# Antibody Fv variants against Bacillus subtilis YqzH

The target was the uncharacterized protein YqzH from Bacillus subtilis.

Target sequence: MEKFVEKMLGQALRQYGRNVAIDPLSPYEKQSLKAALQERRNEEPDEDLHAHIEDIIYDYVTNQGLFS

Starting heavy (HC) and light (LC) chains, each numbered sequentially: VH: QVQLVESGGGVVRPGRSLRLSCAASGFTIGNYLMNWVRQAPGKGLEWVAYITKKRGYYYYRDSVKGRFTISRDDSKNTLYLQMNSLRTEDTAVYYCARNDGVTVPSGNRYFFLAVWGLGTTVTVSS VL: DIVMTQSPLSLSVTPGEPASISCRSSQSLVKRKGYSALDWYLQKPGHSPQLLIYLASERYSGVPDRFSGSGSGTEYTLKISRVEAEDVGVYYCMQNLRPSWTFGQGTKLEIK

Backbone model:
Amino acid sequence: MEKFVEKMLGQALRQYGRNVAIDPLSPYEKQSLKAALQERRNEEPDEDLHAHIEDIIYDYVTNQGLFS
Amino acid sequence: QVQLVESGGGVVRPGRSLRLSCAASGFTIGNYLMNWVRQAPGKGLEWVAYITKKRGYYYYRDSVKGRFTISRDDSKNTLYLQMNSLRTEDTAVYYCARNDGVTVPSGNRYFFLAVWGLGTTVTVSS
Amino acid sequence: DIVMTQSPLSLSVTPGEPASISCRSSQSLVKRKGYSALDWYLQKPGHSPQLLIYLASERYSGVPDRFSGSGSGTEYTLKISRVEAEDVGVYYCMQNLRPSWTFGQGTKLEIK
């Protein structure tokens, strides 16, 4: 389960030019993205996991200041 | 004053390359999401690519993936679009554009294309 | 990709009369927390595009209050309460929900 979610996060980031095999997510990034994913799933539990992951990654890459 | 000025357009044959530049003044380019948007003659607007602030994450429209590269040189305050393997369908005026943003109640930022350059014309023809 | 469809594709308006431009999206543009990710642009003849409206209804700085935006879900409208000669050009809606960002085909506004 956790490894599956991390794979999906890495796939989404690759569209934005980040290869997590070379540039892995930090523990802080993982924690922040998992928290964002849980919030989205609580808000819209019937929405596809893939759709949630695309939304949180878009928000992450465009709003980099959210985590700093 | 905030200003964007594109250059590097021209007339080339299919399969050739061009590099567009967008010189920014009045702000630091690395602090903003930056975009290329194009407009074919007599046609509508078409978003091409963007690069994010800081890290410079990027995203491309499908029709240009693998052929175009967006980049930024912070020391020159300049945005670039390297266009390789050009096709006649790439003929357009190319605009660079800066996003501005507002904070929405969730605390996230919403970004929109607020500052546009003058455009530079690329013509790809036999 | 989210397809944006504008209606009408052109219109002629007598100066001082209202104008209304519709924009429909192939999927909802409502962001979580209830925001509509829809922006409006004007391109005057021979000029670069300029932002008019963001978040479906928020006027950008310097845009006259005769311009207003409304709508939610998949249906959005730009209204000009009294058209002036300087309003001629092509109007574009743009979905701003997720990349690739997509524009409508444009609506050309002319003065009768």

All structures and outcomes here are computed predictions, and none has been checked by experiment.

## Variant 1

The first edits were serine in place of HC Asn108 and tyrosine in place of LC Leu97. The old residues grazed target Asp59 and Tyr58, respectively. The variant was predicted to bind better than the starting design and became the current lead.

HC Ser108 hydrogen-bonded to target Asp59, while LC Tyr97 made no lasting contact. That bond may explain the gain, though neither edit was tried alone.

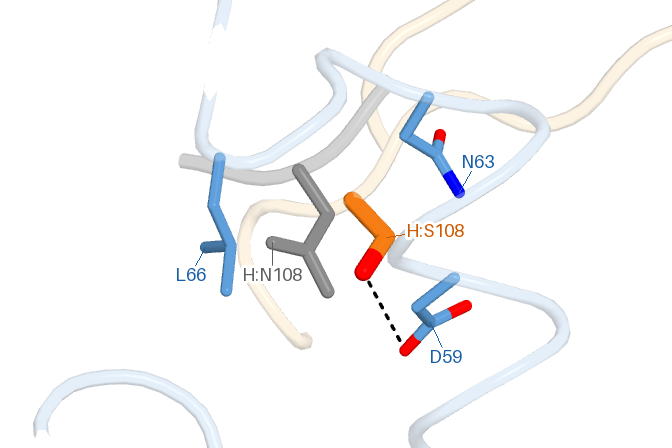
Serine (orange, new) in place of HC Asn108 (gray, old), with target Asp59, Asn63 and Leu66 in blue. Here and below, any dashes link polar atoms that lie close in one sampled model; the text follows the consensus of the predictions, so the two can differ.

## Variant 2

This variant put threonine in place of both HC Gly101 and HC Phe111, and lysine in place of LC Arg98. Only the phenylalanine had a steady contact, with target Thr62. Predicted recognition was better, making this the current lead.

The pose shifted. HC Thr111 lay against target Gln64 and bonded to it through its backbone, while HC Thr101 and LC Lys98 brushed the target. The LC Asn96 backbone also bonded to target Tyr58. The new seating probably helped, but no single edit can take credit.

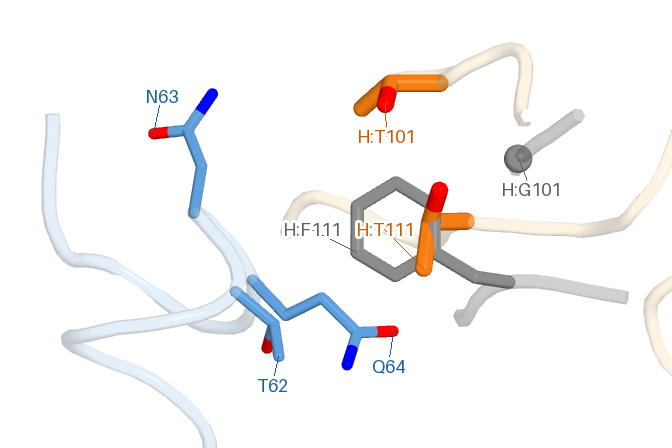
Threonine in place of HC Phe111 and HC Gly101, with target Thr62, Asn63 and Gln64.

## Variant 3

Leucine went in place of HC Tyr58, which touched target Tyr16 and Gly17, and tyrosine in place of LC Pro99, which touched target Tyr16 and Tyr58. Modelled performance was on par with the current lead, so neither edit was kept.

HC Leu58 retained the backbone-to-backbone hydrogen bond with target Tyr16, suggesting that this mattered more than the ring. LC Tyr99 made only glancing contacts.

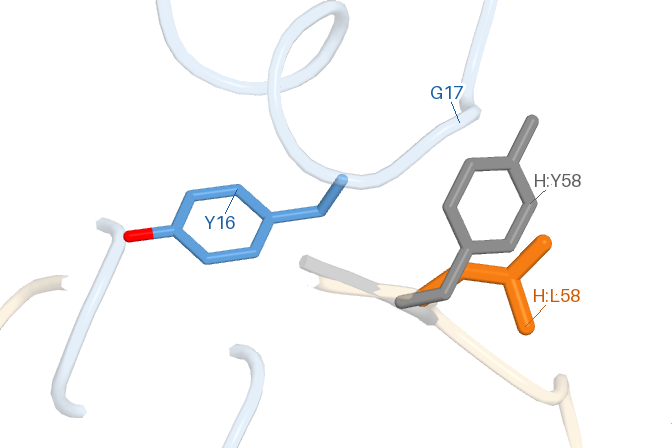
Leucine in place of HC Tyr58, with target Tyr16 and Gly17.

## Variant 4

Next came histidine in place of HC Arg109 and tyrosine in place of LC Trp101. The arginine contacted target Asn63 through Gly65; the tryptophan packed against and hydrogen-bonded to target Tyr58. The variant was predicted to be probably less able to bind and was dropped.

LC Tyr101 kept both kinds of contact, but HC His109 lost the backbone bond with target Gly65, and LC Asn96 its bond to target Tyr58. Either edit could have been responsible.

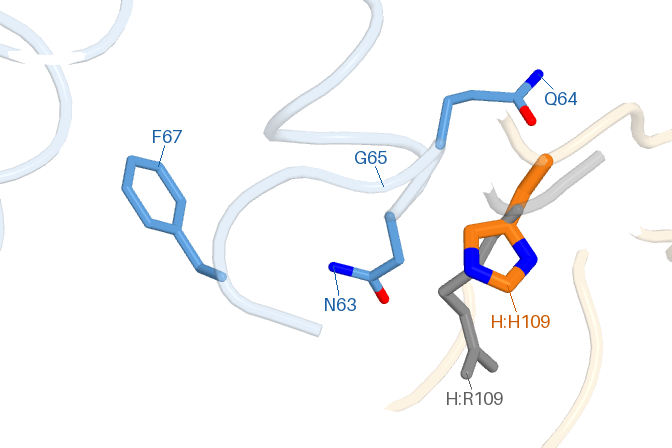
Histidine in place of HC Arg109, with target Asn63, Gln64, Gly65 and Phe67.

## Variant 5

The only edit was arginine in place of LC Trp101, whose ring rested on target Tyr58. Predicted recognition was poorer, and the tryptophan stayed.

Arginine still hydrogen-bonded to that tyrosine but no longer packed against it. A flexible, charged side chain was apparently a poor substitute for a broad aromatic face.

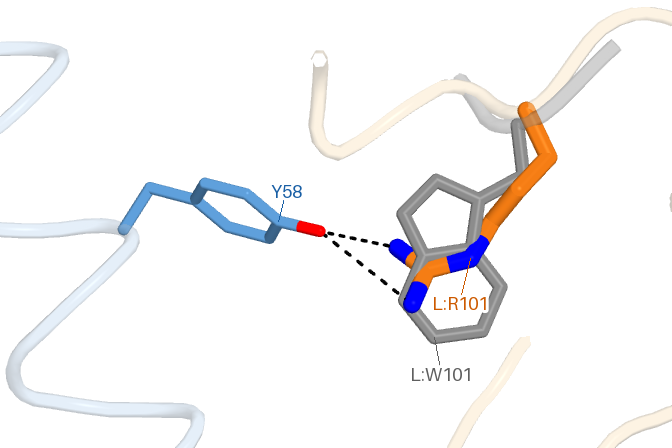
Arginine in place of LC Trp101, with target Tyr58.

## Variant 6

Tryptophan went in place of HC Lys53, a CDR-H2 residue lying against target Asn63. In the model, this performed about as well as the current lead and was not kept.

The indole only skimmed target Asn63, so the added bulk seemingly found little to grip.

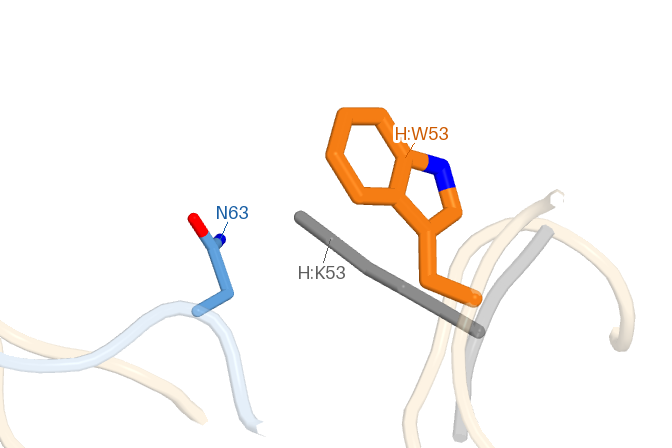
Tryptophan in place of HC Lys53, with target Asn63.

## Variant 7

This variant combined glutamine in place of HC Lys53, aspartate in place of HC Lys54 and asparagine in place of HC Thr111. The first position touched target Asn63, the second nothing consistently, and the third target Gln64. Predicted binding was about the same, and the current lead stood.

HC Asn111 kept the target Gln64 contacts and bonded to the target Thr62 backbone. HC Gln53 made faint contact and HC Asp54 stayed free. Gains and losses may have cancelled.

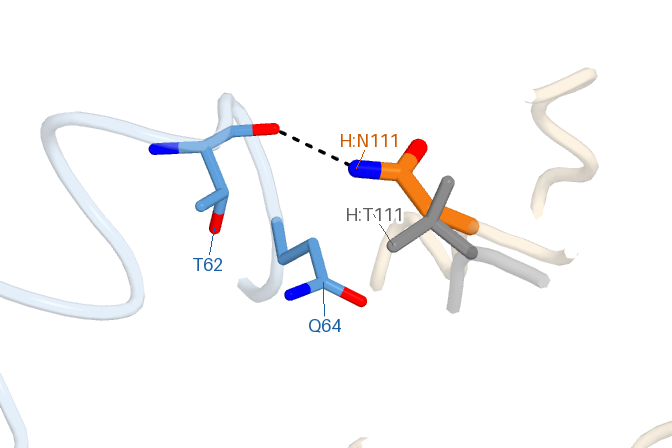
Asparagine in place of HC Thr111, with target Thr62 and Gln64.

## Variant 8

Threonine went in place of HC Tyr58, beside target Tyr16 and Gly17, and tyrosine in place of HC Arg109, along target Asn63 through Gly65. Predicted recognition was intact but no better, so neither was retained.

Both positions kept their backbone bonds, and HC Tyr109 reached target Phe67 and Ser68. Main-chain pairing likely explains why such different side chains were tolerated.

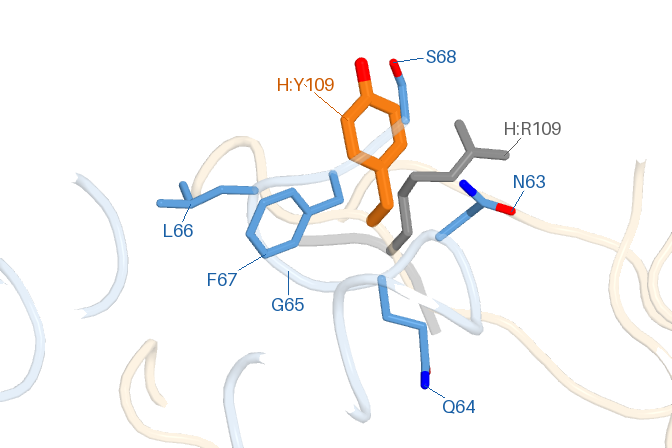
Tyrosine in place of HC Arg109, with target Asn63 through Ser68.

## Variant 9

The edit was asparagine in place of HC Thr101, which brushed target Asn63 from CDR-H3. Computed performance matched the current lead, which stayed.

Asparagine made the same marginal contact, as might be expected at a peripheral position.

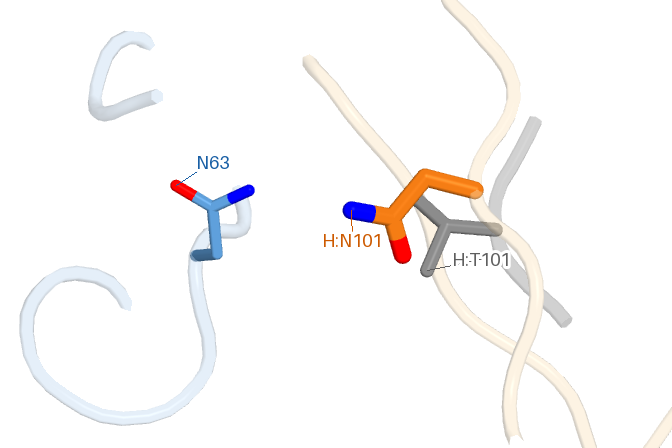
Asparagine in place of HC Thr101, with target Asn63.

## Variant 10

Tryptophan went in place of HC Tyr59, which rested on target Gln15 and Tyr16, and arginine in place of LC Lys31, which formed salt bridges with target Asp55 and Asp59. The variant was predicted to be far less able to bind and was discarded.

The antibody could not be placed reliably, so contacts cannot explain the result. Either larger side chain might have disturbed a close fit.

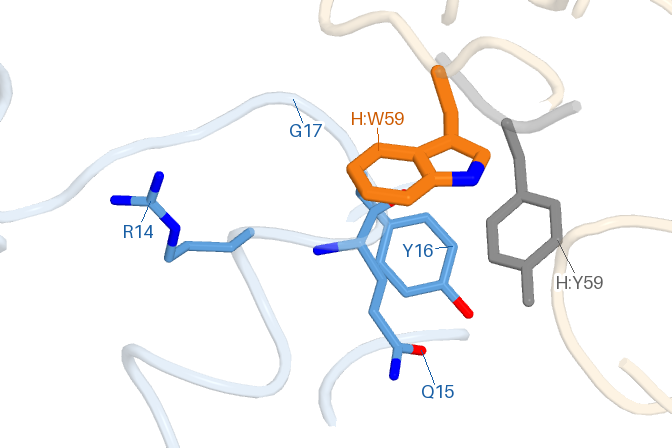
Tryptophan in place of HC Tyr59, with target Arg14 through Gly17.

## Variant 11

Isoleucine went in place of HC Ser108, which by now lay against target Gly65. Predicted recognition improved, and this became the current lead.

HC Ile108 kept that contact and added target Leu66. With only one edit involved, hydrophobic packing against the leucine is a reasonable explanation.

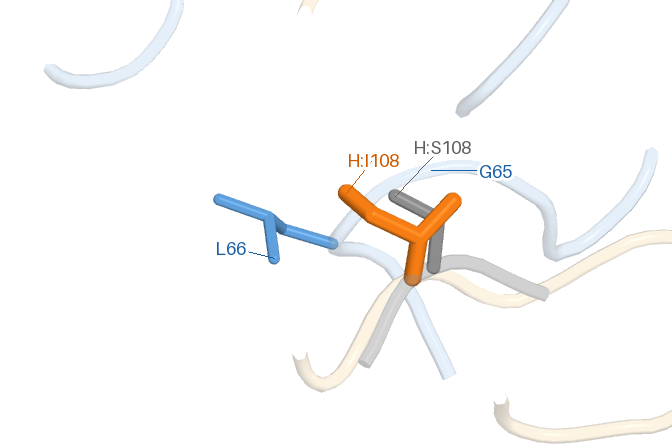
Isoleucine in place of HC Ser108, with target Gly65 and Leu66.

## Variant 12

Tyrosine went in place of LC Lys33, a CDR-L1 residue salt-bridged to target Glu43. Modelled performance was level with the current lead, so lysine stayed.

The tyrosine leaned on target Leu66 instead, perhaps trading a charge pair for packing of similar value.

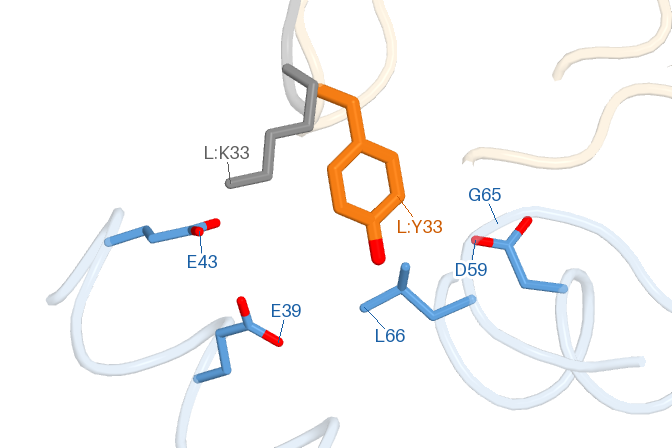
Tyrosine in place of LC Lys33, with target residues including Glu43 and Leu66.

## Variant 13

This variant had aspartate in place of HC Lys53, which touched target Asn63, and phenylalanine in place of HC Tyr110, which grazed target Gln64. It was predicted to bind slightly better and became the current lead.

HC Asp53 hydrogen-bonded to target Asn63, while HC Phe110 remained marginal. HC Arg55 gave up a salt bridge with target Asp23, left the like-charged target Arg18, and bonded to target Asn63 and the backbone of target Tyr60 and Val61. This network may account for the small gain, though the edits were not separated.

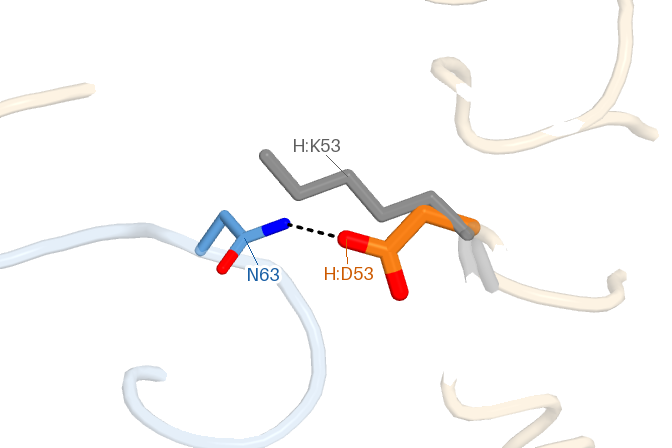
Aspartate in place of HC Lys53, with target Asn63.

## Variant 14

Alanine went in place of HC Tyr50, which lightly touched target Tyr16, Tyr58 and Thr62. Predicted recognition was slightly poorer, so tyrosine stayed.

Alanine made no stable contact, suggesting that the ring had usefully filled space.

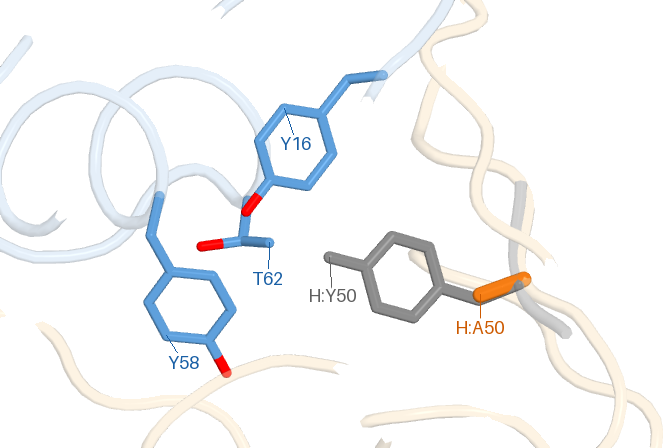
Alanine in place of HC Tyr50, with target Tyr16, Tyr58 and Thr62.

## Variant 15

Proline went in place of HC Arg55, which bonded to target Tyr60, Val61 and Asn63, and leucine in place of LC Pro99, which touched target Tyr16 and Tyr58. Predicted performance was far worse than the current lead's, and both edits were dropped.

LC Leu99 kept the same partners. HC Pro55 merely grazed target Arg18, and HC Asp53 lost its bond to target Asn63. Proline cannot donate hydrogen bonds and restricts the backbone, making it the likelier cause, though it was not tried alone.

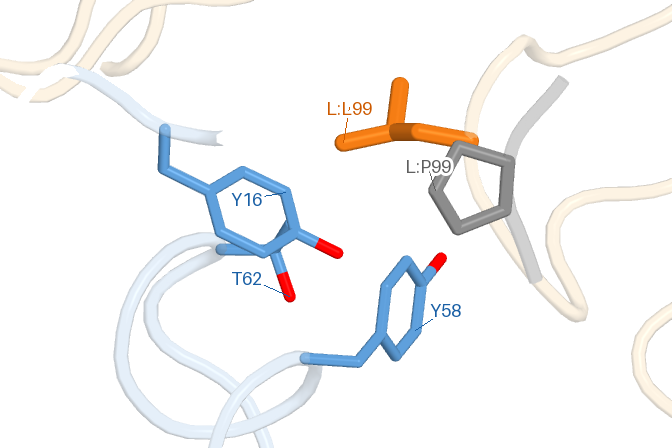
Leucine in place of LC Pro99, with target Tyr16, Tyr58 and Thr62.

## Variant 16

Asparagine went in place of both HC Asp53, bonded to target Asn63, and HC Thr111, bonded to target Gln64. The variant was predicted to be far less able to bind and was rejected.

Both bonds disappeared, with HC Asn111 bonding to the target Thr62 backbone instead. HC Arg55 lost its network and returned toward target Arg18 and Asp23. Since HC Asn111 was tolerated in variant 7, the missing aspartate charge may have been what positioned the arginine, although the backgrounds differed.

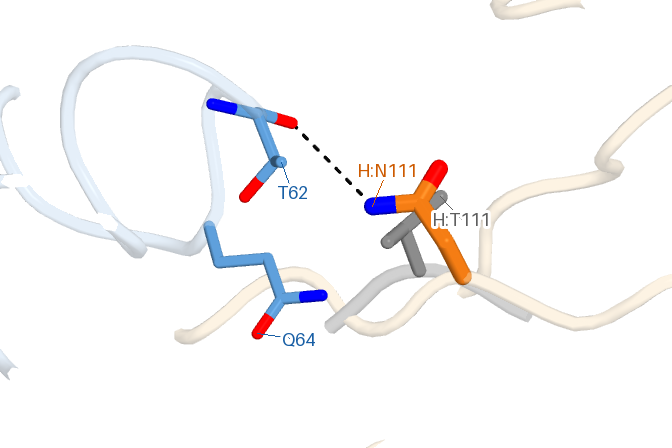
Asparagine in place of HC Thr111, with target Thr62 and Gln64.

## The best design and what the predictions favor

Variant 13 ranked highest, with predicted binding far better than the starting design's. It carried HC Asp53, Thr101, Ile108, Phe110 and Thr111, plus LC Tyr97 and Lys98.

Final sequences: VH: QVQLVESGGGVVRPGRSLRLSCAASGFTIGNYLMNWVRQAPGKGLEWVAYITDKRGYYYYRDSVKGRFTISRDDSKNTLYLQMNSLRTEDTAVYYCARNDTVTVPSGIRFTFLAVWGLGTTVTVSS VL: DIVMTQSPLSLSVTPGEPASISCRSSQSLVKRKGYSALDWYLQKPGHSPQLLIYLASERYSGVPDRFSGSGSGTEYTLKISRVEAEDVGVYYCMQNYKPSWTFGQGTKLEIK

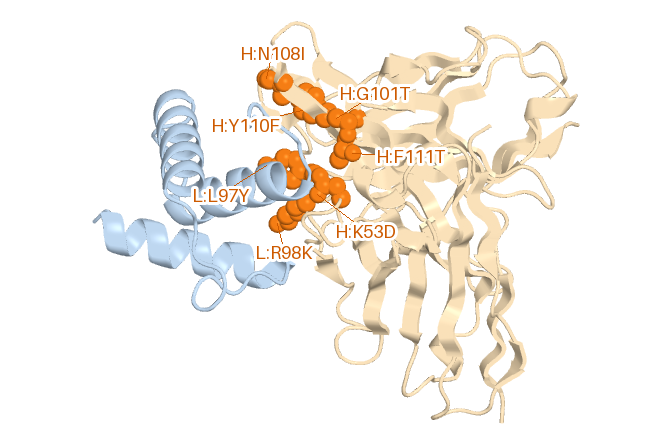
The whole final complex, with the target pale blue, the binder pale orange and side chains that differ from the start as orange spheres.

The predictions favored a close grip on the target's C-terminal region. That meant hydrophobic HC Ile108 against target Leu66, backbone bonds from HC positions 109 and 111 to target Gly65 and Gln64, and acidic HC Asp53 together with basic HC Arg55 around target Asn63.

They also favored aromatic packing, with LC Trp101 on target Tyr58 and HC Tyr57 and Tyr59 around target Tyr16. Positive LC Lys31 and Arg32 complemented target Asp59, Glu39 and Glu43. HC positions 58 and 109 tolerated other side chains where their backbone bonds survived.

The predictions argued against replacing the ring at LC Trp101 with a charge or trimming HC Tyr50. The largest predicted losses came from paired edits, which either broke the network of HC Asp53 and Arg55 or enlarged HC Tyr59 and LC Lys31 together.